The target is tRNA 2-thiouridine synthesizing protein D from Idiomarina. The site on it is an exposed strand near the end of the chain, together with the neighboring helices and loops, and the binder is a 64-residue miniprotein.

Target sequence: MAKLTLIVQSSASNQKRSIDALTFAKNAIKQGHEITCLFFYRQAVDHAVAQTPAENETLIQQWSDFKNQSGTPLVVCHTVAERIGIDEFHPSFQATGLTALSKAIATSDRTLQF

Starting binder: NKKRPIFEGMNDNGEFVSLEELAKAQGMDMDKFYALLEKALNDEPLSEEDHAIFEEFYEKIFGQ

Here is the predicted structure of the unmutated complex.
Amino acid sequence: MAKLTLIVQSSASNQKRSIDALTFAKNAIKQGHEITCLFFYRQAVDHAVAQTPAENETLIQQWSDFKNQSGTPLVVCHTVAERIGIDEFHPSFQATGLTALSKAIATSDRTLQF
Amino acid sequence: NKKRPIFEGMNDNGEFVSLEELAKAQGMDMDKFYALLEKALNDEPLSEEDHAIFEEFYEKIFGQ
């Protein structure tokens, strides 16, 4: 068993990278690993917009299903969300700061960025 | 001091590469960064300076 921090940094419009991260996260849980933090940073904060663009609806539903099935919180960078003007978040996502990410990284064996 | 987290990022070919090697190449003080990670692991309060160092690391490493 390993403790993992996963960082998604690519926009939701880059669906391949987001799907790669989701697939990795699902396999990690299946193999008995722990995801300490699943963090959406930089451009990936757009996964959390309240009004999901039509082209991203399937992707965001898949992330939502993963959260509900695994109990893994989906967290976005509060500072980046404020900077780009996100007022409301999709219900499946929550905001946190870099302090929480730093602690997750410190307690993790591996930190993987997608 | 034996257990340092492994940092990897996925490149355009879908392969994971070392983010620590990239940080060193950019002149990042990895010992200072690891000391701050140990501080966070021990639930020690992080100063504003500590937060700025984390932000610098994250911008340089995870922004690539």
């Amino acid at each position: 068993m390993a403790k993992l921090t996963l960082i998604v940094q690519s926009s939701a419009s880059n669906q391949k990278r987001s799907i790669d991260a989701l697939t990795f996260a699902k396999n990690a849980i299946k193999q008995g690993h722990e995801i300490t933090c699943l963090f959406f940073y930089r451009q990936a904060v757009d996964h959390a917009v309240a009004q999901t663009p039509a082209e991203n609806e399937t992707l965001i539903q898949q992330w939502s299903d993963f959260k509900n099935q695994s109990g893994t919180p989906l967290v976005v960078c509060h500072t980046v969300a404020e900077r780009i003007g996100i007022d409301e978040f999709h219900p499946s996502f929550q905001a946190t700061g870099l302090t929480a990410l730093s602690k997750a990284i410190a307690t993790s064996d591996r930190t993987l960025q997608f | 001091n034996k257990k340092r987290p492994i940092f990897e990022g996925m490149n355009d070919n879908g392969e994971f590469v070392s983010l620590e090697e990239l940080a060193k190449a950019q002149g990042m003080d990895m010992d200072k960064f690891y000391a701050l990670l140990e501080k966070a692991l021990n639930d020690e309060p992080l100063s504003e300076e500590d937060h700025a160092i984390f932000e610098e690391f994250y911008e340089k490493i995870f922004g690539q």

Nothing here rests on a binding measurement; every structure and every effect is a prediction.

At the start, the binder's first strand pairs with the target's backbone from Asp109 to Gln113, while its second and third helices lie against the target helix that includes Leu98 through Thr107. Each mutant is built from the best binder so far, the incumbent, and compared with it.

Q: Does binding survive M10D/L37M/I61D intact?

A: No, it is predicted to weaken greatly, so the starting design stays. Originally, binder Met10 rests against the target's Asp20 and Phe114, Leu37 meets target Ile105, and Ile61 grazes target Gln113. The mutant cannot be placed reliably, so its contacts are unknown. A new negative charge beside target Asp20 is a plausible problem, but no single edit can take the blame.

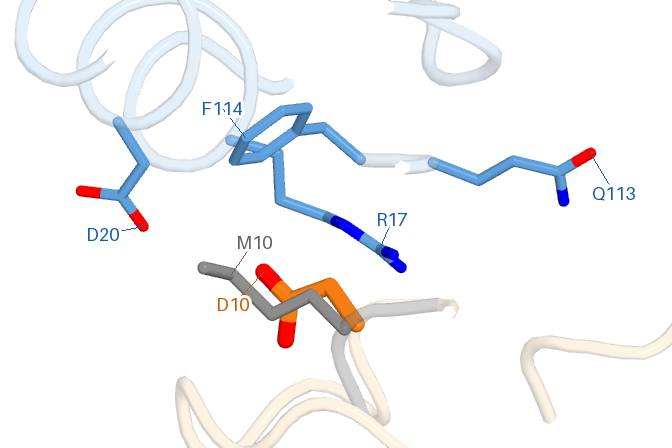
M10D, with the old side chain in gray, the new one in orange, and target Arg17, Asp20, Gln113 and Phe114 in blue. Here and below, any dashes link polar atoms that lie close in one sampled model; only those that persist from model to model count as bonds in the text.

Q: Is binding gained or reduced with E59Y?

A: Neither; predicted binding is about the same, and the incumbent stays. Glu59, on the binder's third helix, hydrogen-bonds to target Tyr41 and forms a salt bridge with target Arg42. Tyrosine gives up both and lies against the arginine instead, which may be a roughly even trade.

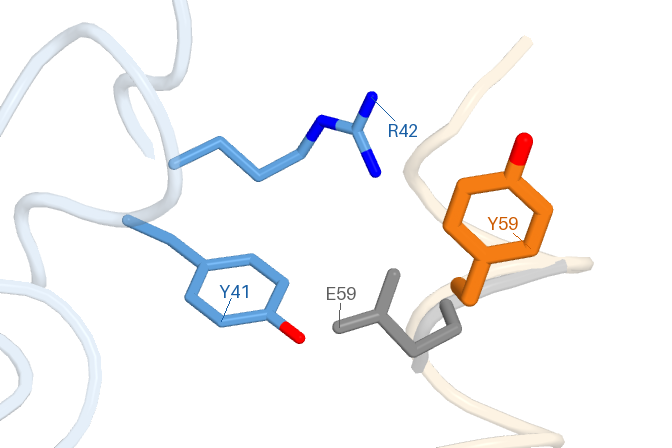
E59Y beside target Tyr41 and Arg42.

Q: If K2F were adopted, would it be worth keeping?

A: Yes, predicted binding improves greatly, and this mutant becomes the incumbent. Lys2, in the binder's opening loop, has no lasting contact with the target, whereas phenylalanine settles against target Ala106. Covering that small nonpolar side chain with a ring probably anchors the loop. A salt bridge also appears between binder Glu55 and target Arg83 and may contribute.

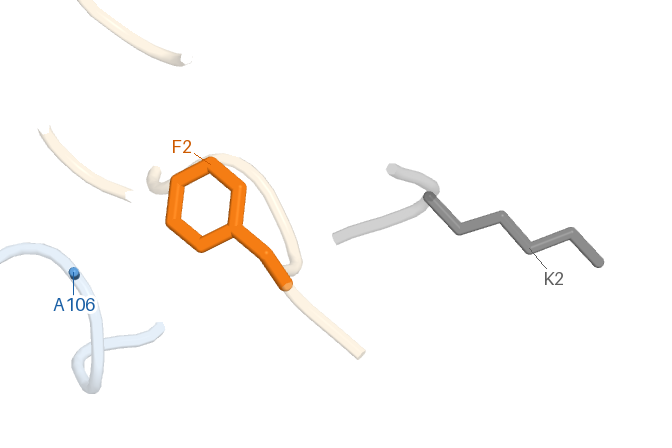
K2F near target Ala106, with the old binder overlaid on the new pose.

Q: Is binding to the target worse or better with L41Y?

A: Better, in the prediction, so L41Y joins K2F in the incumbent. Leu41, on the binder's second helix, touches target Ala106 and Thr107. Tyrosine keeps both contacts, and its backbone gains a hydrogen bond to target Lys103. That bond and the broader ring may outweigh the contact lost between binder Leu37 and target Ser102.

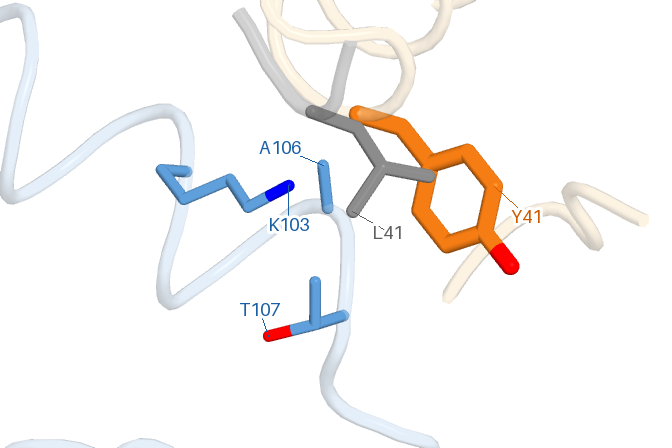
L41Y with target Lys103, Ala106 and Thr107.

Q: Does E8V do anything to binding at all?

A: Not really; it is computed to be neutral and is not kept. Glu8, on the binder's first strand, forms a salt bridge with target Arg110. Valine loses this but preserves the backbone hydrogen bonds to target Thr111 and Gln113 and the contact with Leu112, suggesting that the charge is dispensable.

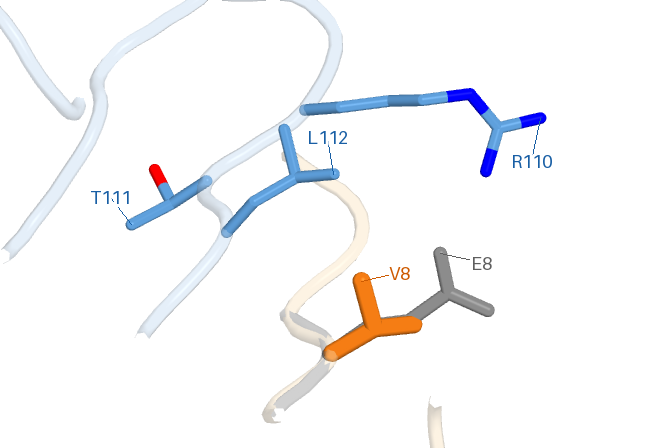
E8V opposite target Arg110, Thr111 and Leu112.

Q: If the F62M mutant were made, would it lose grip on the target?

A: Yes, its grip is expected to loosen, so Phe62 stays. This ring, at the end of the binder's third helix, nestles among target Ile7, Tyr41, Ile105, Thr111 and Gln113. Methionine touches the target's Gln9, Tyr41 and Arg42 instead, and the backbone hydrogen bond to Gln9 disappears. Binder Met10 also loses its backbone bond to target Arg17, so the cost may reflect a wider shift as well as the missing ring.

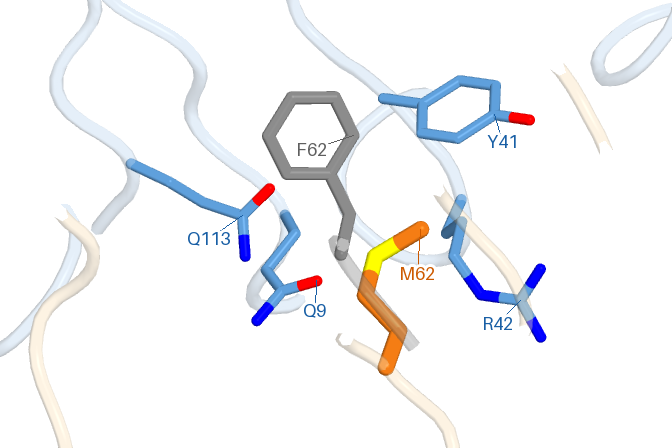
F62M among target Gln9, Tyr41, Arg42 and Gln113, with the old binder overlaid on the new pose.

Q: Does binding survive G9Y intact?

A: Yes, it is predicted to be intact but no better, and the incumbent stands. Gly9, on the binder's first strand, only brushes target Gln113, and tyrosine does the same. The added bulk apparently finds nothing to hold.

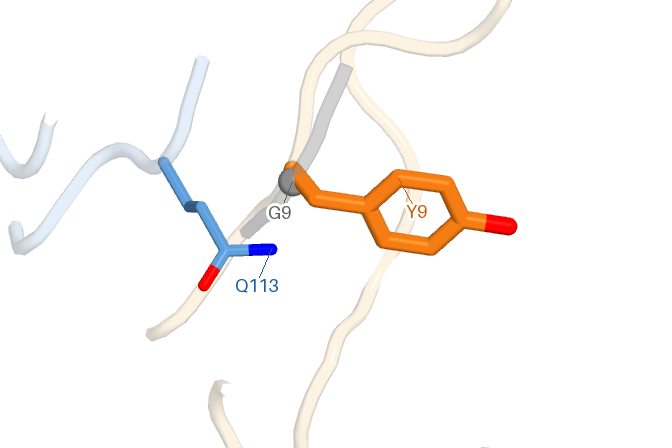
G9Y next to target Gln113.

Q: Is binding gained or reduced with L19Q?

A: Neither; modelled binding holds level, and Leu19 stays. From the binder's first helix, leucine leans on target Gln113. Glutamine keeps that contact and adds a hydrogen bond to it. Polar groups must give up water to pair with each other, which may explain why the bond brings no clear benefit.

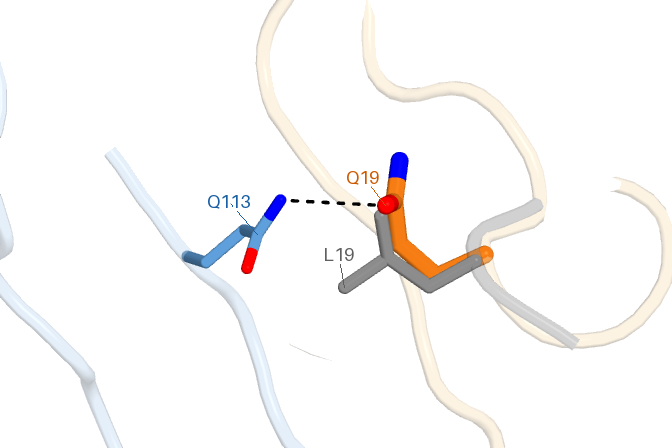
L19Q beside target Gln113.

Q: If I6H/L37V/H51T were adopted, would it be worth keeping?

A: No, predicted binding declines sharply, and the set is dropped. Binder Ile6 makes backbone hydrogen bonds with target Asp109 and Thr111 and touches Arg110; histidine retains only the Thr111 bond. The binder's shorter Val37 no longer reaches target Ile105, and Thr51 loses the histidine's hydrogen bond to target Thr99. Binder Phe62 also slips off target Ile105 and Thr111. Strand and helices both seem to suffer, though the edits' shares cannot be separated.

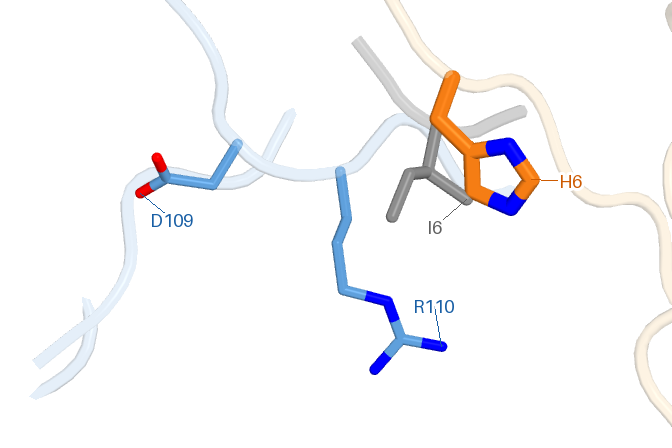
I6H with target Asp109 and Arg110.

Q: Is binding to the target worse or better with I6E?

A: Neither, by the prediction, so the incumbent remains. Glutamate gives up the isoleucine's contact with target Arg110 but keeps both backbone bonds, to target Asp109 and Thr111. Strand pairing appears to matter more here than side-chain packing.

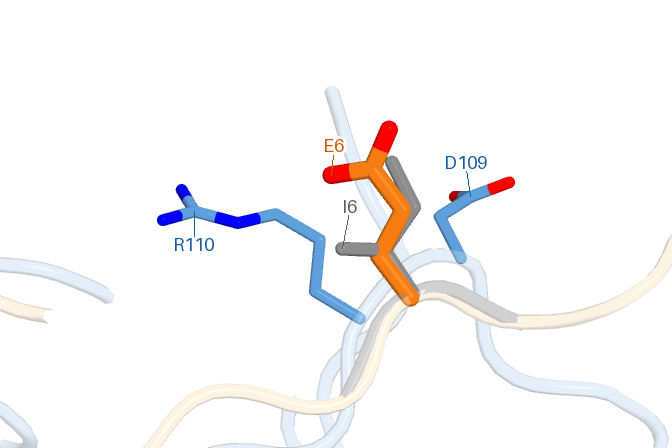
I6E with target Asp109 and Arg110.

Q: Does I6E/E8L/A35K do anything to binding at all?

A: Not really; the computed effect is neutral, and the edits are set aside. The salt bridge to target Arg110 moves from binder position 8 to the new Glu6, while Leu8 still touches target Leu112 and the strand pairing holds. Position 35, on the binder's second helix, makes no stable contact as either alanine or lysine.

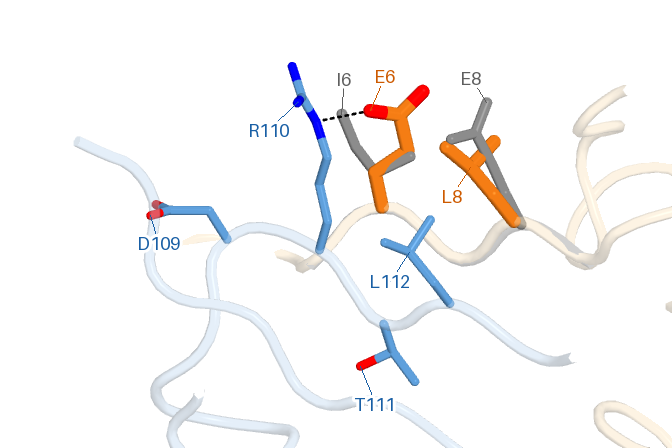
E8L and I6E along target Asp109, Arg110, Thr111 and Leu112.

Q: If the E8Y mutant were made, would it lose grip on the target?

A: No, its predicted grip stays about the same, and Glu8 is retained. Tyrosine lies against target Arg110 in place of the salt bridge. Like valine and leucine, it preserves the backbone bonds and the contact with target Leu112, which may be all this position needs.

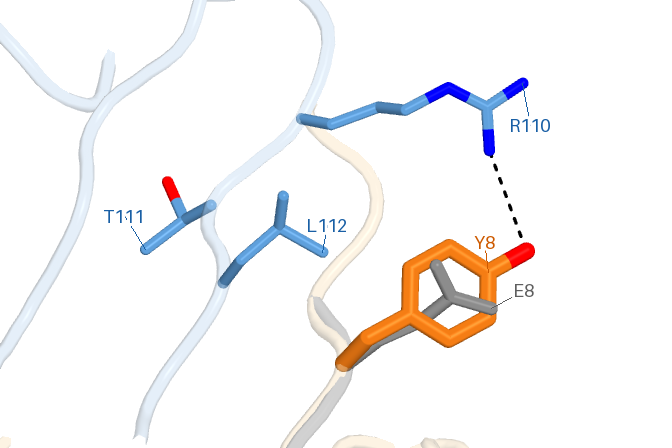
E8Y opposite target Arg110, Thr111 and Leu112.

Q: Does binding survive F2W/H51F/F62S intact?

A: Yes, it is modelled as essentially intact, though the incumbent keeps its place. Binder Trp2 still covers target Ala106 and adds a hydrogen bond to its backbone. Binder Phe51 trades the bond to target Thr99 for contact with Leu98. Ser62 loses the ring's packing and merely grazes target Arg42. Since F62M alone does harm, the other two edits may be compensating, but neither is tested separately.

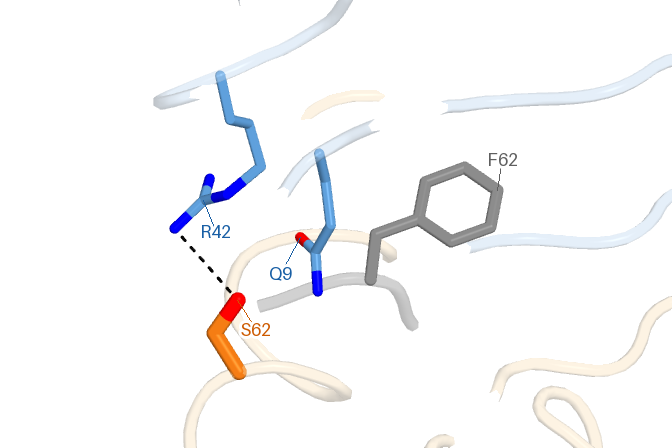
F62S near target Gln9 and Arg42, with the old binder overlaid on the new pose.

Q: Is binding gained or reduced with F7L/L46F/F54L?

A: Neither; predicted binding hardly moves, and the set is not adopted. On the binder's first strand, Leu7 keeps target Thr111 but loses Ile105. In a binder loop, Leu46 touches target Thr99, while Phe46 finds no regular partner. On the third helix, position 54 shifts from target Ser102 to Leu98. Elsewhere, polar bonds to target Arg17 are lost as the binder's second helix gains packing, so the changes may cancel.

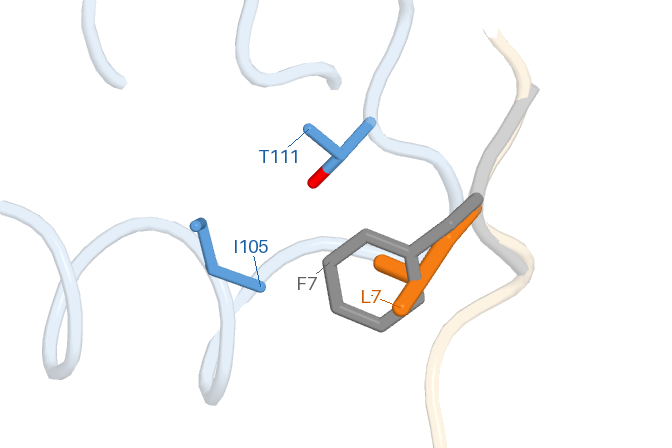
F7L beside target Ile105 and Thr111.

Q: If G9A were adopted, would it be worth keeping?

A: Not especially; computed binding barely changes, so Gly9 stays. Alanine, like glycine and tyrosine, only skims target Gln113. Side-chain size seems to count for little here.

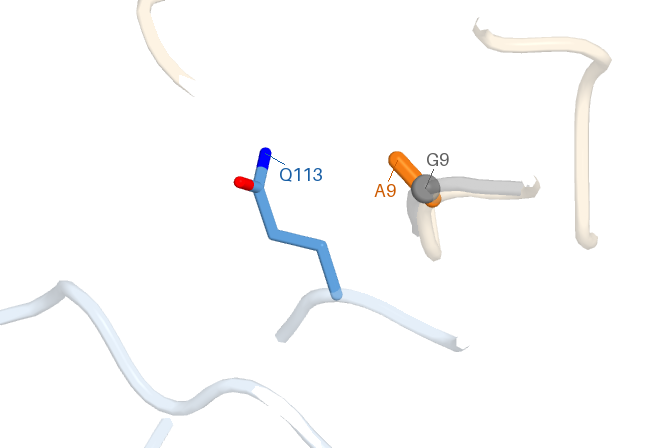
G9A next to target Gln113.

Q: Is binding to the target worse or better with F7L/L46F/I53L?

A: Better, as predicted by the modelling, and all three edits enter the incumbent. Binder Leu7 only brushes target Ile105 and Thr111, where phenylalanine sat snugly. Position 46 moves from target Thr99 to Ser102, and position 53, on the third helix, has no lasting contact before or after. Binder Leu37, Phe54 and Tyr58 gain contacts with target Ser102, Leu98 and Ile7 respectively, although Tyr58 loses target Leu98 and its hydrogen bond to Ser102.

F7L/L46F is neutral alongside F54L, so keeping Phe54, adding Leu53, or both may help the helices settle. The contacts do not say which.

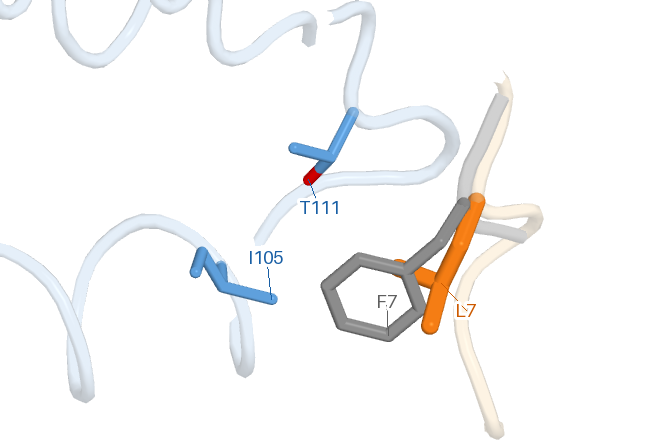
F7L with target Ile105 and Thr111.

Q: Does F16Y do anything to binding at all?

A: Not really; it is predicted to be neutral, and Phe16 stays. From the binder's second strand, either ring covers target Phe24, Leu112 and Phe114. That nonpolar patch suits an aromatic side chain, and the added hydroxyl makes no hydrogen bond to the target.

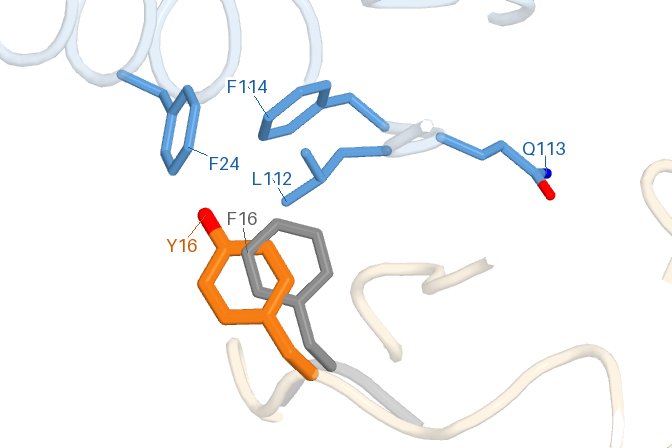
F16Y among target Phe24, Leu112, Gln113 and Phe114.

Q: If the D43E mutant were made, would it lose grip on the target?

A: No, its expected grip is much the same, and the incumbent holds. Asp43, in a binder loop, forms a salt bridge with target Lys103, and so does the longer glutamate. Binder Tyr41 loses its backbone bond to that lysine at no evident cost, a hint that the bond is not essential.

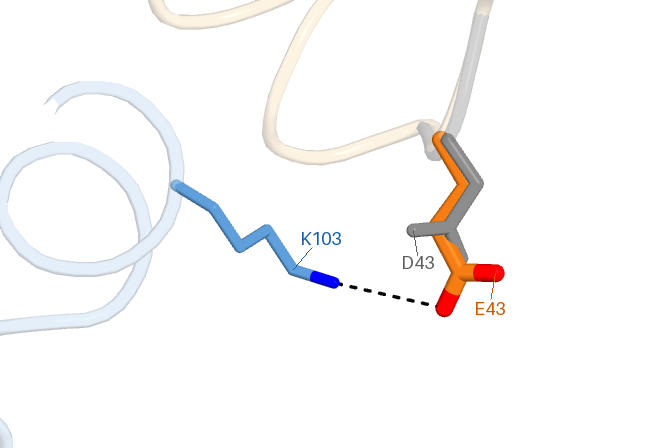
D43E beside target Lys103.

Q: Does binding survive I6P/E44P/E59K intact?

A: No, predicted binding weakens severely, and the mutant is discarded. Binder Pro6 loses the backbone bond to target Asp109, as one might expect of a residue with no amide hydrogen. Binder Lys59 loses the glutamate's bonds to target Tyr41 and Arg42 and brings a positive charge near that arginine. Loop position 44 has no stable contact in either form. Frayed strand pairing and charge repulsion are both plausible causes, but neither is isolated.

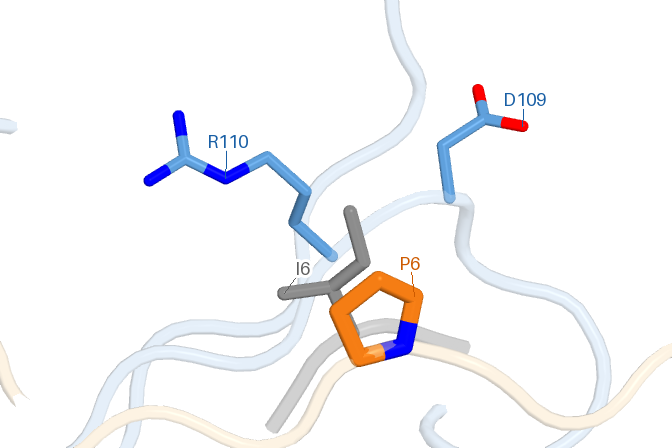
I6P with target Asp109 and Arg110.

The best design overall carries K2F/F7L/L41Y/L46F/I53L. It is predicted to bind far better than the start, and its interface is modelled with confidence.

Final binder: NFKRPILEGMNDNGEFVSLEELAKAQGMDMDKFYALLEKAYNDEPFSEEDHALFEEFYEKIFGQ

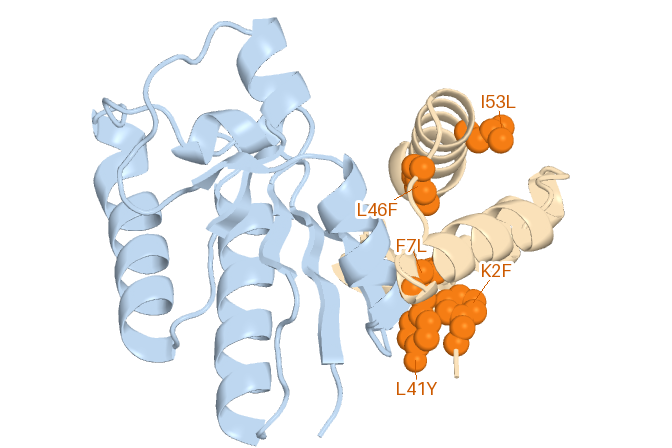
The whole final complex, with the target in pale blue, the binder in pale orange, and side chains that differ from the start as orange spheres.

So what does this target want from a binder? The predictions favor a strand whose backbone, at binder positions 6, 8 and 10, pairs with target Asp109, Thr111 and Gln113. Several side chains along it are negotiable: position 6 accepts glutamate, position 8 accepts valine, leucine or tyrosine, and position 9 takes small or large residues. Nearby, binder Met10 and an aromatic ring at 16 cover the patch around target Phe114.

The clearest predicted gains come from aromatic residues at binder positions 2 and 41, both against target Ala106. Binder Leu37, Phe46, Phe54, Tyr58 and Phe62 extend the large, mostly nonpolar surface along that target helix, with Leu7, Phe46 and Leu53 supported only as a group. Either acid at binder position 43 pairs with target Lys103, and glutamate or tyrosine at 59 suits target Arg42.

The predictions argue against methionine at binder position 62. With less certainty, because the edits come in groups, they also disfavor histidine or proline at 6, aspartate at 10, a shortened side chain at 37, and lysine at 59. Overall, they favor keeping the strand pairing whole and covering the target helix with well-fitted rings.